Side-chain swaps in a minibinder against a Janibacter thiamine-binding domain protein

The binder covered an exposed strand and the face of a neighbouring helix on its target, a thiamine-binding protein domain-containing protein from Janibacter. This surface offers backbone groups for strand pairing and a hydrophobic patch bordered by charged residues.

Target sequence: MLLAFSIAPSSPDAEGSYAEAVAAALRVVRDSGLPHDLGSMFTTIEGEWDEVMAVVKGCVDAMEPYGDRVGLVMKADIRAGRTGQMAAKIERVQGLLSQE

Starting binder, 93 residues: GQSVTDKLFDIAAKLIKKISDLVAPIAKKYGLYMELVIDFSNPNVARVVFSVSKDGKELKREPFELTEDDSDAELDAAASAFSNPAEILAPLR

Co-folded model of the target and the binder:
Amino acid sequence: MLLAFSIAPSSPDAEGSYAEAVAAALRVVRDSGLPHDLGSMFTTIEGEWDEVMAVVKGCVDAMEPYGDRVGLVMKADIRAGRTGQMAAKIERVQGLLSQE
Amino acid sequence: GQSVTDKLFDIAAKLIKKISDLVAPIAKKYGLYMELVIDFSNPNVARVVFSVSKDGKELKREPFELTEDDSDAELDAAASAFSNPAEILAPLR
């Protein structure tokens, strides 16, 4: 599946900025090892349902130091039984990582 | 993580999985496209829209409003809006 999401704390920090909170969440995505794209409006992740949802929940958890409320909007493209070019990229990257 | 948003996320994820499991067989068979939108901007409510389309034509669109108090039985009842393949496919006729 492909999932696009936008995440931020519901309120900015004392300087009126969301940047540190957003960066914390994007590190969770980057460190997940899933194929992703850090777009200007939305972050996109590709993977199985449970893998993708675990990453998004990790992003929600990463927001905790920045407030008790999280603004999250998600859009998913669920194409059962379809293989995409992104799936081929996953296989290539995983092969390279296992080689050291 | 944040207690209310974490609970709402888990509830919304459960509903979407129930709907996806119901729709996936016909989506594979007929080449259907499944989209969802979830909005947590209100921390007490998850607003979910689940839609099914084919070749850019919307076949079915269902809005849901979820709270942390929704039971598994209430999620099953909500997901049942997608339990009838003939209803989902009807606009293709």

All structures and outcomes here came from computational prediction, and none was measured in a lab.

At the start, the binder's first strand paired with the target's: Met34, Leu36, Ile38 and Phe40 made backbone hydrogen bonds to target Ile78, Ala76, Met74 and Leu72, respectively. From the binder's first helix, Phe9 reached into the hydrophobic patch, Asp10 formed a salt bridge with target Lys57, and Ile16 and Lys17 lay against target Trp49. Every swap below was in the binder. Each step was made on the running best and compared with it, and swaps were carried forward only when they came out ahead.

Step 1. Gln2Arg + Leu36Arg was predicted to be severely damaging. Leu36 had rested against target Met74 and Ala76, whereas Gln2 had no lasting contact. The variant could not be placed on the target with confidence. A charge forced into the hydrophobic middle of the paired strand is the likeliest cause, although the two swaps were not separated.

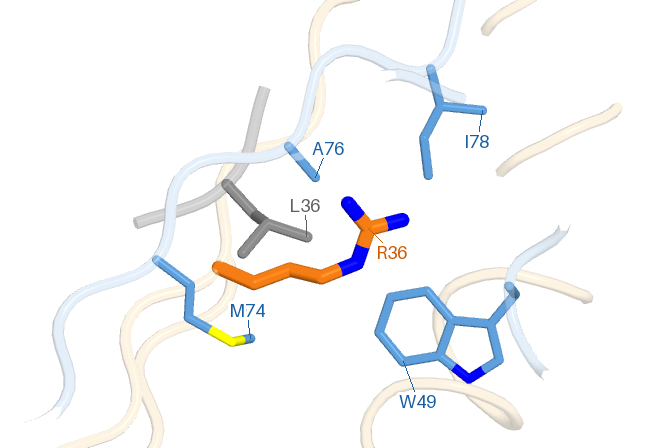
Leu36Arg, with the old side chain in gray, the new one in orange, and target Trp49, Met74, Ala76 and Ile78 in blue. Here and below, any dashes link polar atoms that lie close in one sampled model; the text counts only contacts that most of the models share.

Step 2. Asp6His + Val37Asp left the modelled interface about level. Asp6 had sat near the like charge of target Asp61, while histidine hydrogen-bonded to that residue and touched target Lys57. Position 37 only grazed the target either way, and binder Glu35 stopped packing against target Lys75. A gain on the helix may have been cancelled by a loss on the strand.

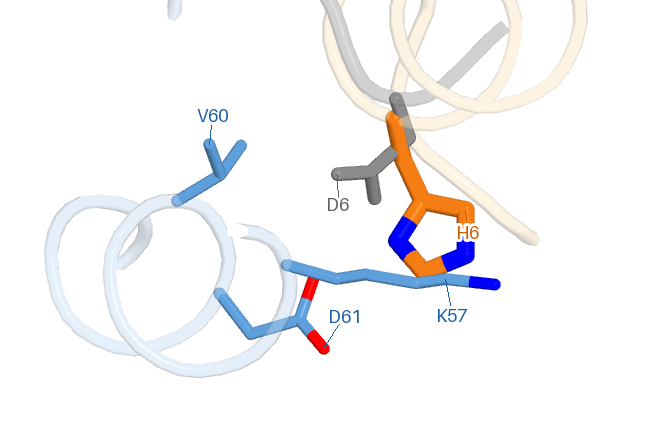
Asp6His beside target Lys57, Val60 and Asp61.

Step 3. Glu35Asp + Leu36Tyr came out behind in the prediction, with no reliable placement on the target. Glu35 had formed a salt bridge with target Lys75, which the shorter aspartate might struggle to reach. Tyrosine might also be too bulky for the space Leu36 filled by target Met74 and Ala76. Either swap, or both, could have been responsible.

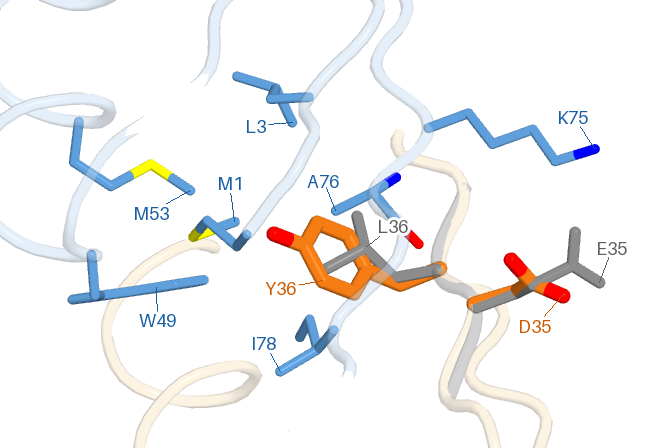
Glu35Asp + Leu36Tyr laid onto the earlier design's pose, with target residues including Trp49, Met53, Lys75, Ala76 and Ile78.

Step 4. With Ile16Lys, the modelled interface deteriorated. Isoleucine had leaned on target Trp49, and the lysine variant gave no trustworthy complex to inspect. The trouble may have been the arrival of a long, positively charged side chain beside a hydrophobic surface, so this result alone did not show that isoleucine was needed.

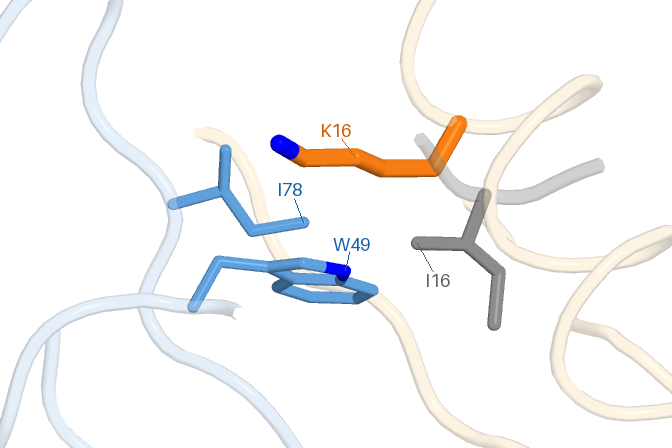
Ile16Lys near target Trp49 and Ile78.

Step 5. Gln2Tyr + Glu35Leu was predicted to be tolerated, with no gain. Position 2 still found no steady partner. Leu35 gave up the salt bridge to target Lys75 but continued to lie against it, which suggests that contact with the lysine's hydrocarbon stem could serve about as well as the charge pair.

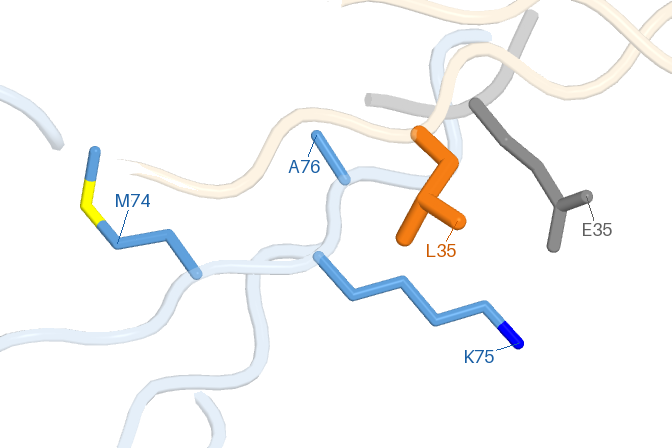
Glu35Leu with target Met74, Lys75 and Ala76.

Step 6. Gln2Ala made little difference to the prediction. Neither side chain held on to the target, as is common near a chain end. Binder Phe9 lost its contact with target Met53, at no apparent cost.

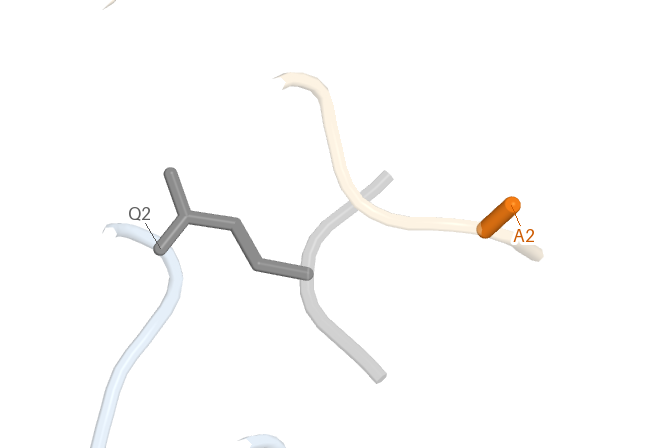
Gln2Ala, with the old binder laid onto the new pose and no target residue close enough to draw.

Step 7. Gly1His + Pro43Asn came out even with the running best. His1 gained a hydrogen bond to target Glu64, and Asn43 added one to target Arg69 while keeping the packing that proline had provided. Hydrogen bonds from exposed loops compete with water, which may be why these brought no predicted benefit.

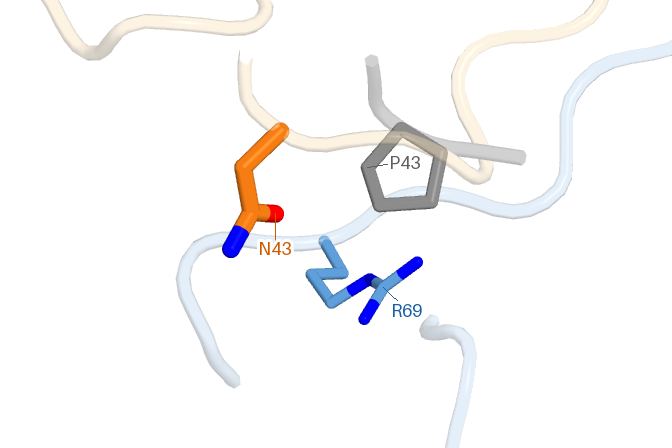
Pro43Asn next to target Arg69.

Step 8. The modelled interface held steady with Phe40Ala. Removing the ring ended the side-chain contact with target Leu72, but the backbone hydrogen bond to it survived, and binder Leu36 picked up a contact with target Ile78. The phenylalanine ring had apparently been contributing little overall.

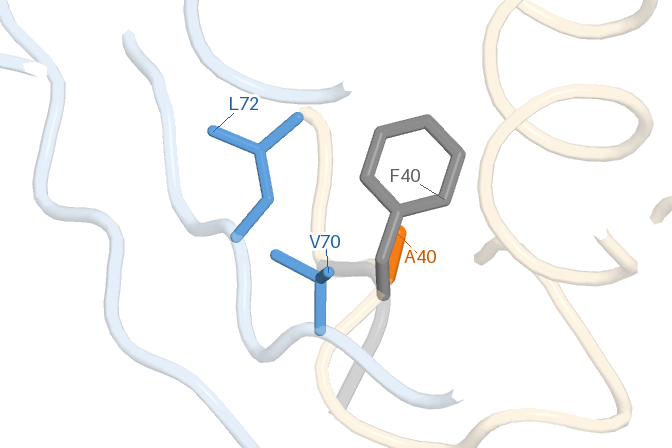
Phe40Ala facing target Val70 and Leu72.

Step 9. Phe40Ile came out ahead in the prediction and became the running best. Isoleucine kept side-chain contact with target Leu72, although the backbone hydrogen bond was not seen in this model. The contacts alone do not explain the gain. Beta-branched residues favor strands, and a compact one may have fitted this spot better than either a ring or a methyl group.

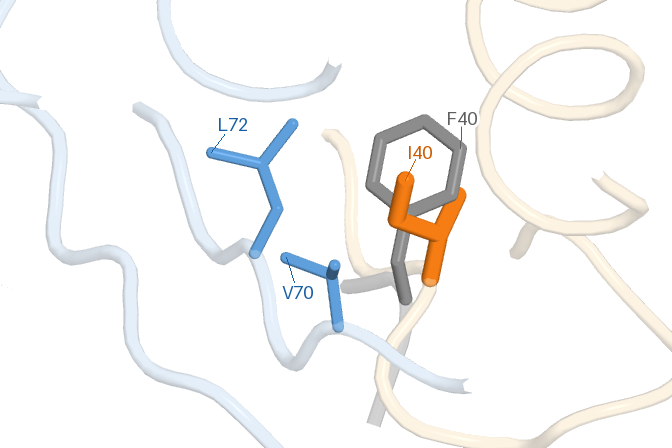
Phe40Ile facing target Val70 and Leu72.

Step 10. Asp6Ser + Ala13Val improved the modelled interface, and both swaps were kept alongside Ile40. Serine removed the like charge near target Asp61 and hydrogen-bonded to both that residue and target Lys57. Where Ala13 had only brushed target Trp49, valine packed against target Trp49 and Met53. Binder Ser3 also gained packing and a hydrogen bond with target Glu64. Relieved repulsion and fuller hydrophobic contact were both plausible contributors, but their shares could not be told apart.

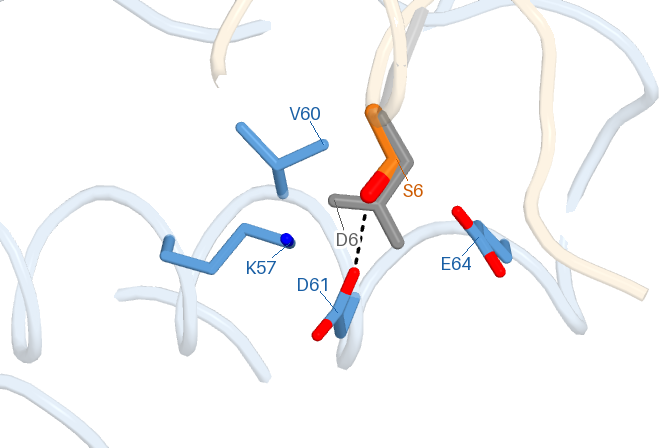
Asp6Ser among target Lys57, Val60, Asp61 and Glu64.

Step 11. Ile16Arg + Met34Ala was predicted to be damaging. Arg16 still touched target Trp49, and Ala34 retained both the backbone bond and the packing with target Ile78. The losses lay elsewhere: binder Val13 and Lys17 came away from target Trp49, and binder Phe9 from target Met74. Together with step 4, this suggests that a long cation at position 16 unsettled the helix's fit, though the alanine may share the blame.

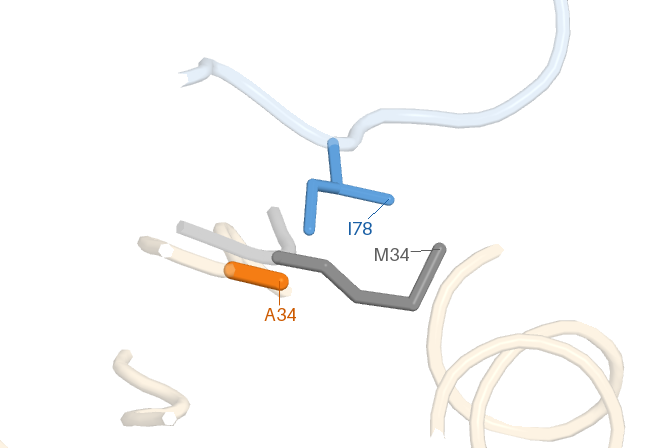
Met34Ala beside target Ile78.

Step 12. Lys17Arg was neutral in the prediction. Arginine lay on target Trp49 as lysine had and added a salt bridge to target Asp50. That extra charge pair at the edge of the site seemed to be worth little, and the running best kept its lysine.

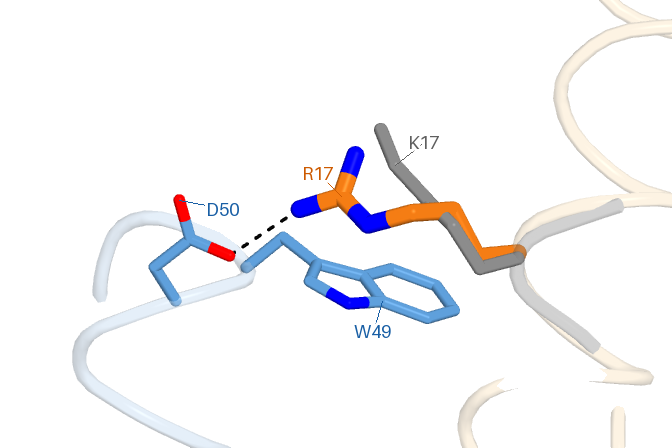
Lys17Arg with target Trp49 and Asp50.

Step 13. After Lys28Ser + Ala73Gly, the modelled interface was essentially unchanged. These positions, in the binder's first and second helices, had no regular contact with the target before or after. Serine and glycine generally favor helices less than the residues they replaced, but no penalty showed here.

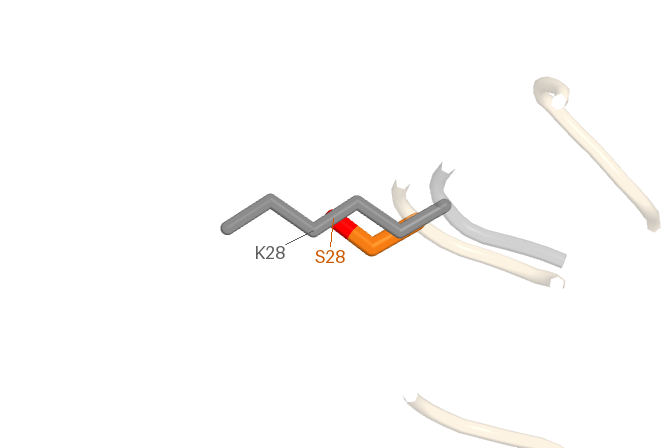
Lys28Ser, with no target residue near enough to be drawn.

Step 14. Lys17Arg + Ile38Phe came out neither ahead nor behind. Arg17 again paired with target Asp50. Phe38 kept the backbone bond and packing with target Met74 and also reached target Leu72. Meanwhile, binder Ser3 lost its hold on target Glu64, and binder Val13 left target Trp49, so the variant appeared to trade one set of contacts for another.

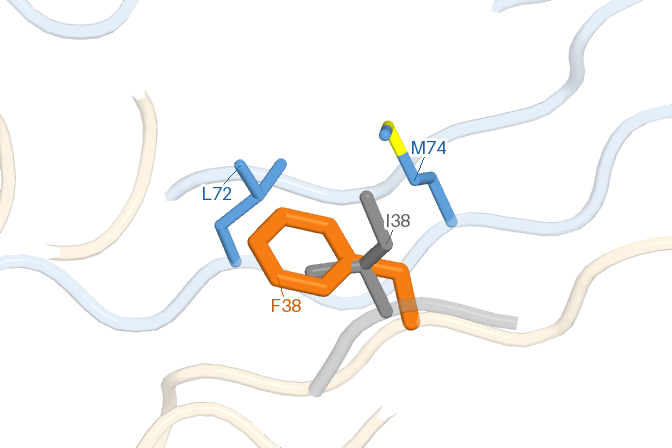
Ile38Phe against target Leu72 and Met74.

Step 15. Ser3Asn + Ser6Arg was predicted to be tolerated but no better. Arg6 replaced serine's hydrogen bonds to target Lys57 and Asp61 with a salt bridge to the latter. Asn3 lost the contact with target Glu64, while binder Gln2 settled against that residue and made a backbone hydrogen bond to target Asp68. This polar rim seemed to accept more than one arrangement.

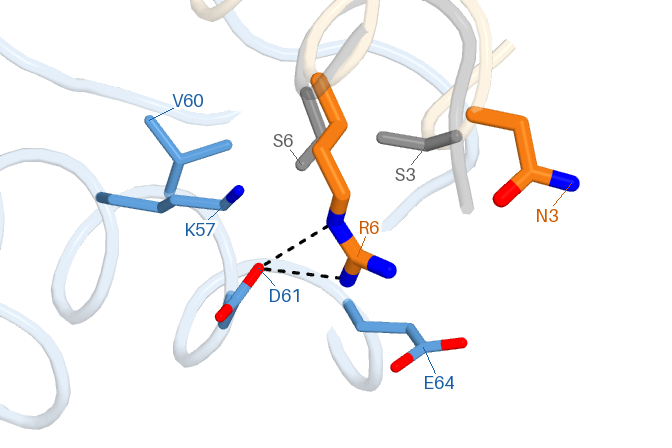
Ser3Asn + Ser6Arg with target Lys57, Val60, Asp61 and Glu64.

Step 16. Ile16Gly + Met34Gln came out far ahead in the prediction, and both swaps entered the running best. Gly16 hardly reached target Trp49, while Gln34 preserved the backbone bond and packing with target Ile78. Binder Phe9 gained contact with target Met53, and binder Leu36 stopped packing against target Ala76 and Ile78. These shifts do not readily account for so large a gain. Removing bulk at position 16 may have let the helix settle better around target Trp49, but neither swap was tested alone.

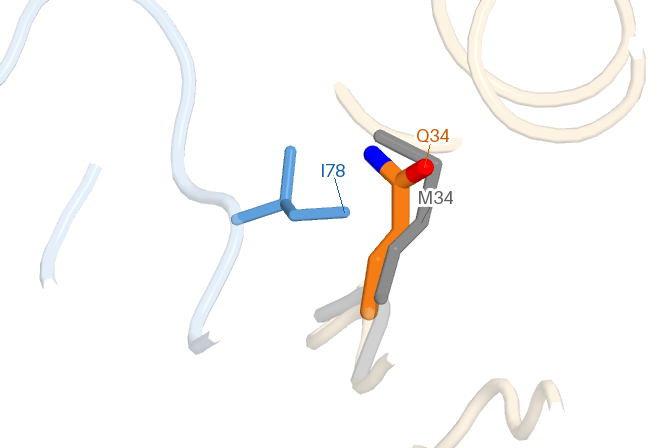
Met34Gln beside target Ile78.

Step 17. The modelled interface deteriorated sharply with Ser20Leu + Ile40Tyr. Leu20 pressed on target Trp49 and Ile78, which serine had only skimmed. Ile40 by then met target Leu72 through a backbone hydrogen bond, and tyrosine kept that bond and added side-chain packing. However, Phe50 in the binder's second strand lost its contact with target Ile78. Leucine may have crowded it out, or tyrosine's hydroxyl may have been poorly placed. In either case, more contact at the swapped positions did not make a better design.

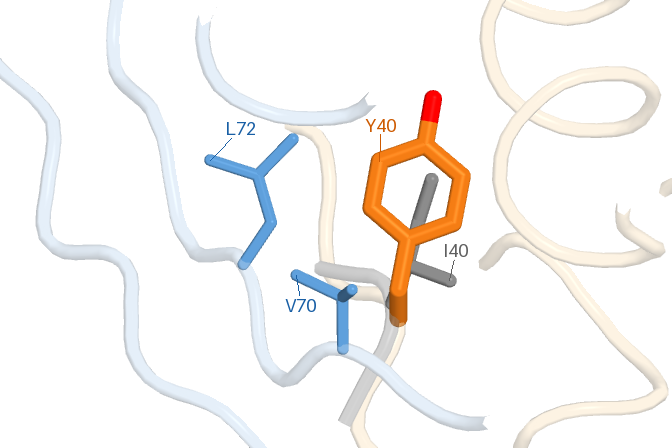
Ile40Tyr facing target Val70 and Leu72.

Step 18. Asp10Val + Val37Glu finished about level with the running best. Val10 exchanged a salt bridge with target Lys57 for packing against it, and Glu37 lay along target Lys75 as valine had, without forming a salt bridge. Binder Phe9 lost touch with target Met74. As in step 5, a target lysine appeared to accept a nonpolar neighbour in place of an acidic one.

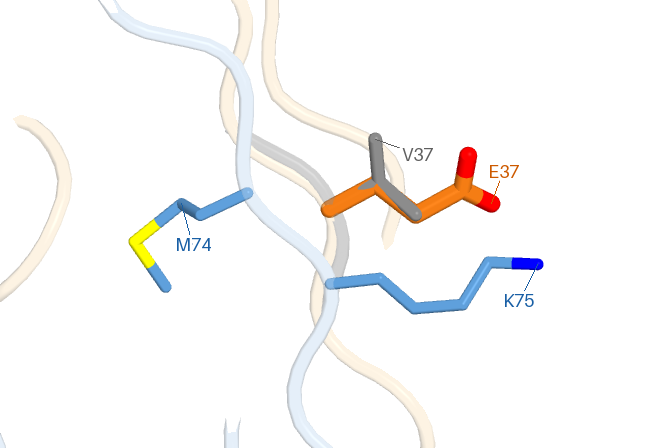
Val37Glu near target Met74 and Lys75.

Step 19. Asp39Ser was predicted to be tolerated, leaving the running best as it was. Both side chains made only glancing contact with target Leu72 and Val73, so the charge probably mattered little. Binder Phe9 again lost target Met74 without a clear effect.

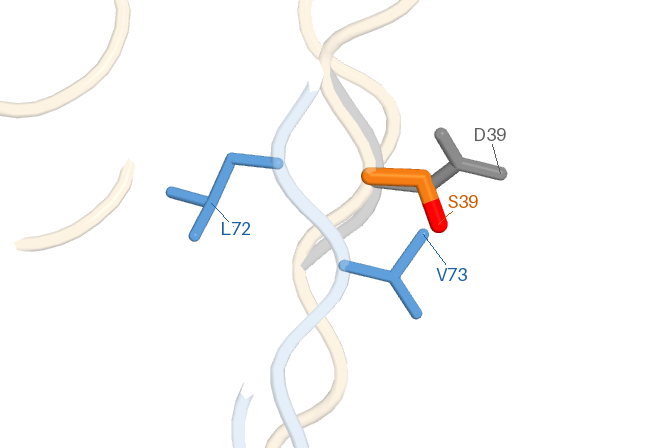
Asp39Ser near target Leu72 and Val73.

The best design overall was the one from step 16, carrying Asp6Ser + Ala13Val + Ile16Gly + Met34Gln + Phe40Ile. It came out far ahead of the start in the prediction.

Final sequence: GQSVTSKLFDIAVKLGKKISDLVAPIAKKYGLYQELVIDISNPNVARVVFSVSKDGKELKREPFELTEDDSDAELDAAASAFSNPAEILAPLR

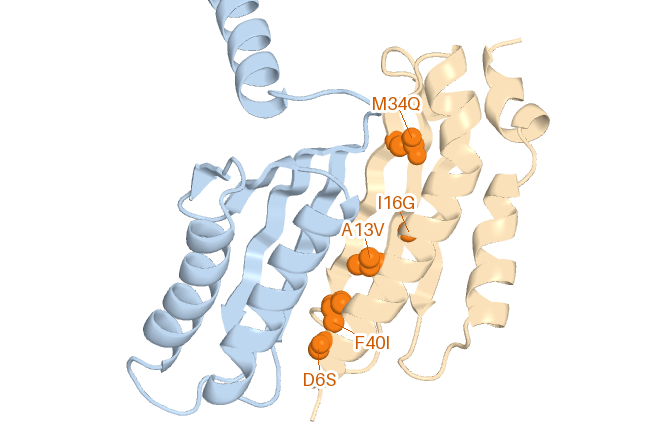
The whole final complex, with the target in pale blue, the binder in pale orange, and side chains that differ from the start as orange spheres.

For this target, the predictions favored a binder strand whose positions 34, 36, 38 and 40 paired through the backbone with target Ile78, Ala76, Met74 and Leu72. Leucine was the safest choice at 36, and isoleucine outdid phenylalanine at 40, the only gain traced to a single swap. Position 38 accepted isoleucine or phenylalanine, and the best design had glutamine at 34. Around these, binder Tyr33 lay on target Asp77 and Arg79, binder Glu35 and Val37 on target Lys75, and binder Phe50 on target Ile78.

On the helix, the favored arrangement put Phe9 among target Met53, Val56, Lys57, Leu72 and Met74, with a small hydrophobic valine at 13 and a long lysine or arginine at 17 against target Trp49. It had an uncharged hydrogen-bonding serine at 6, facing target Lys57 and Asp61, and glycine at 16, although the residues at 6, 13, 16 and 34 all arrived in pairs.

The predictions argued against a long positive side chain at 16. With less certainty, because the swaps were paired, they also argued against arginine or tyrosine at 36, and against enlarging 20 and 40 together. Extra salt bridges and loop hydrogen bonds around the rim brought little predicted benefit.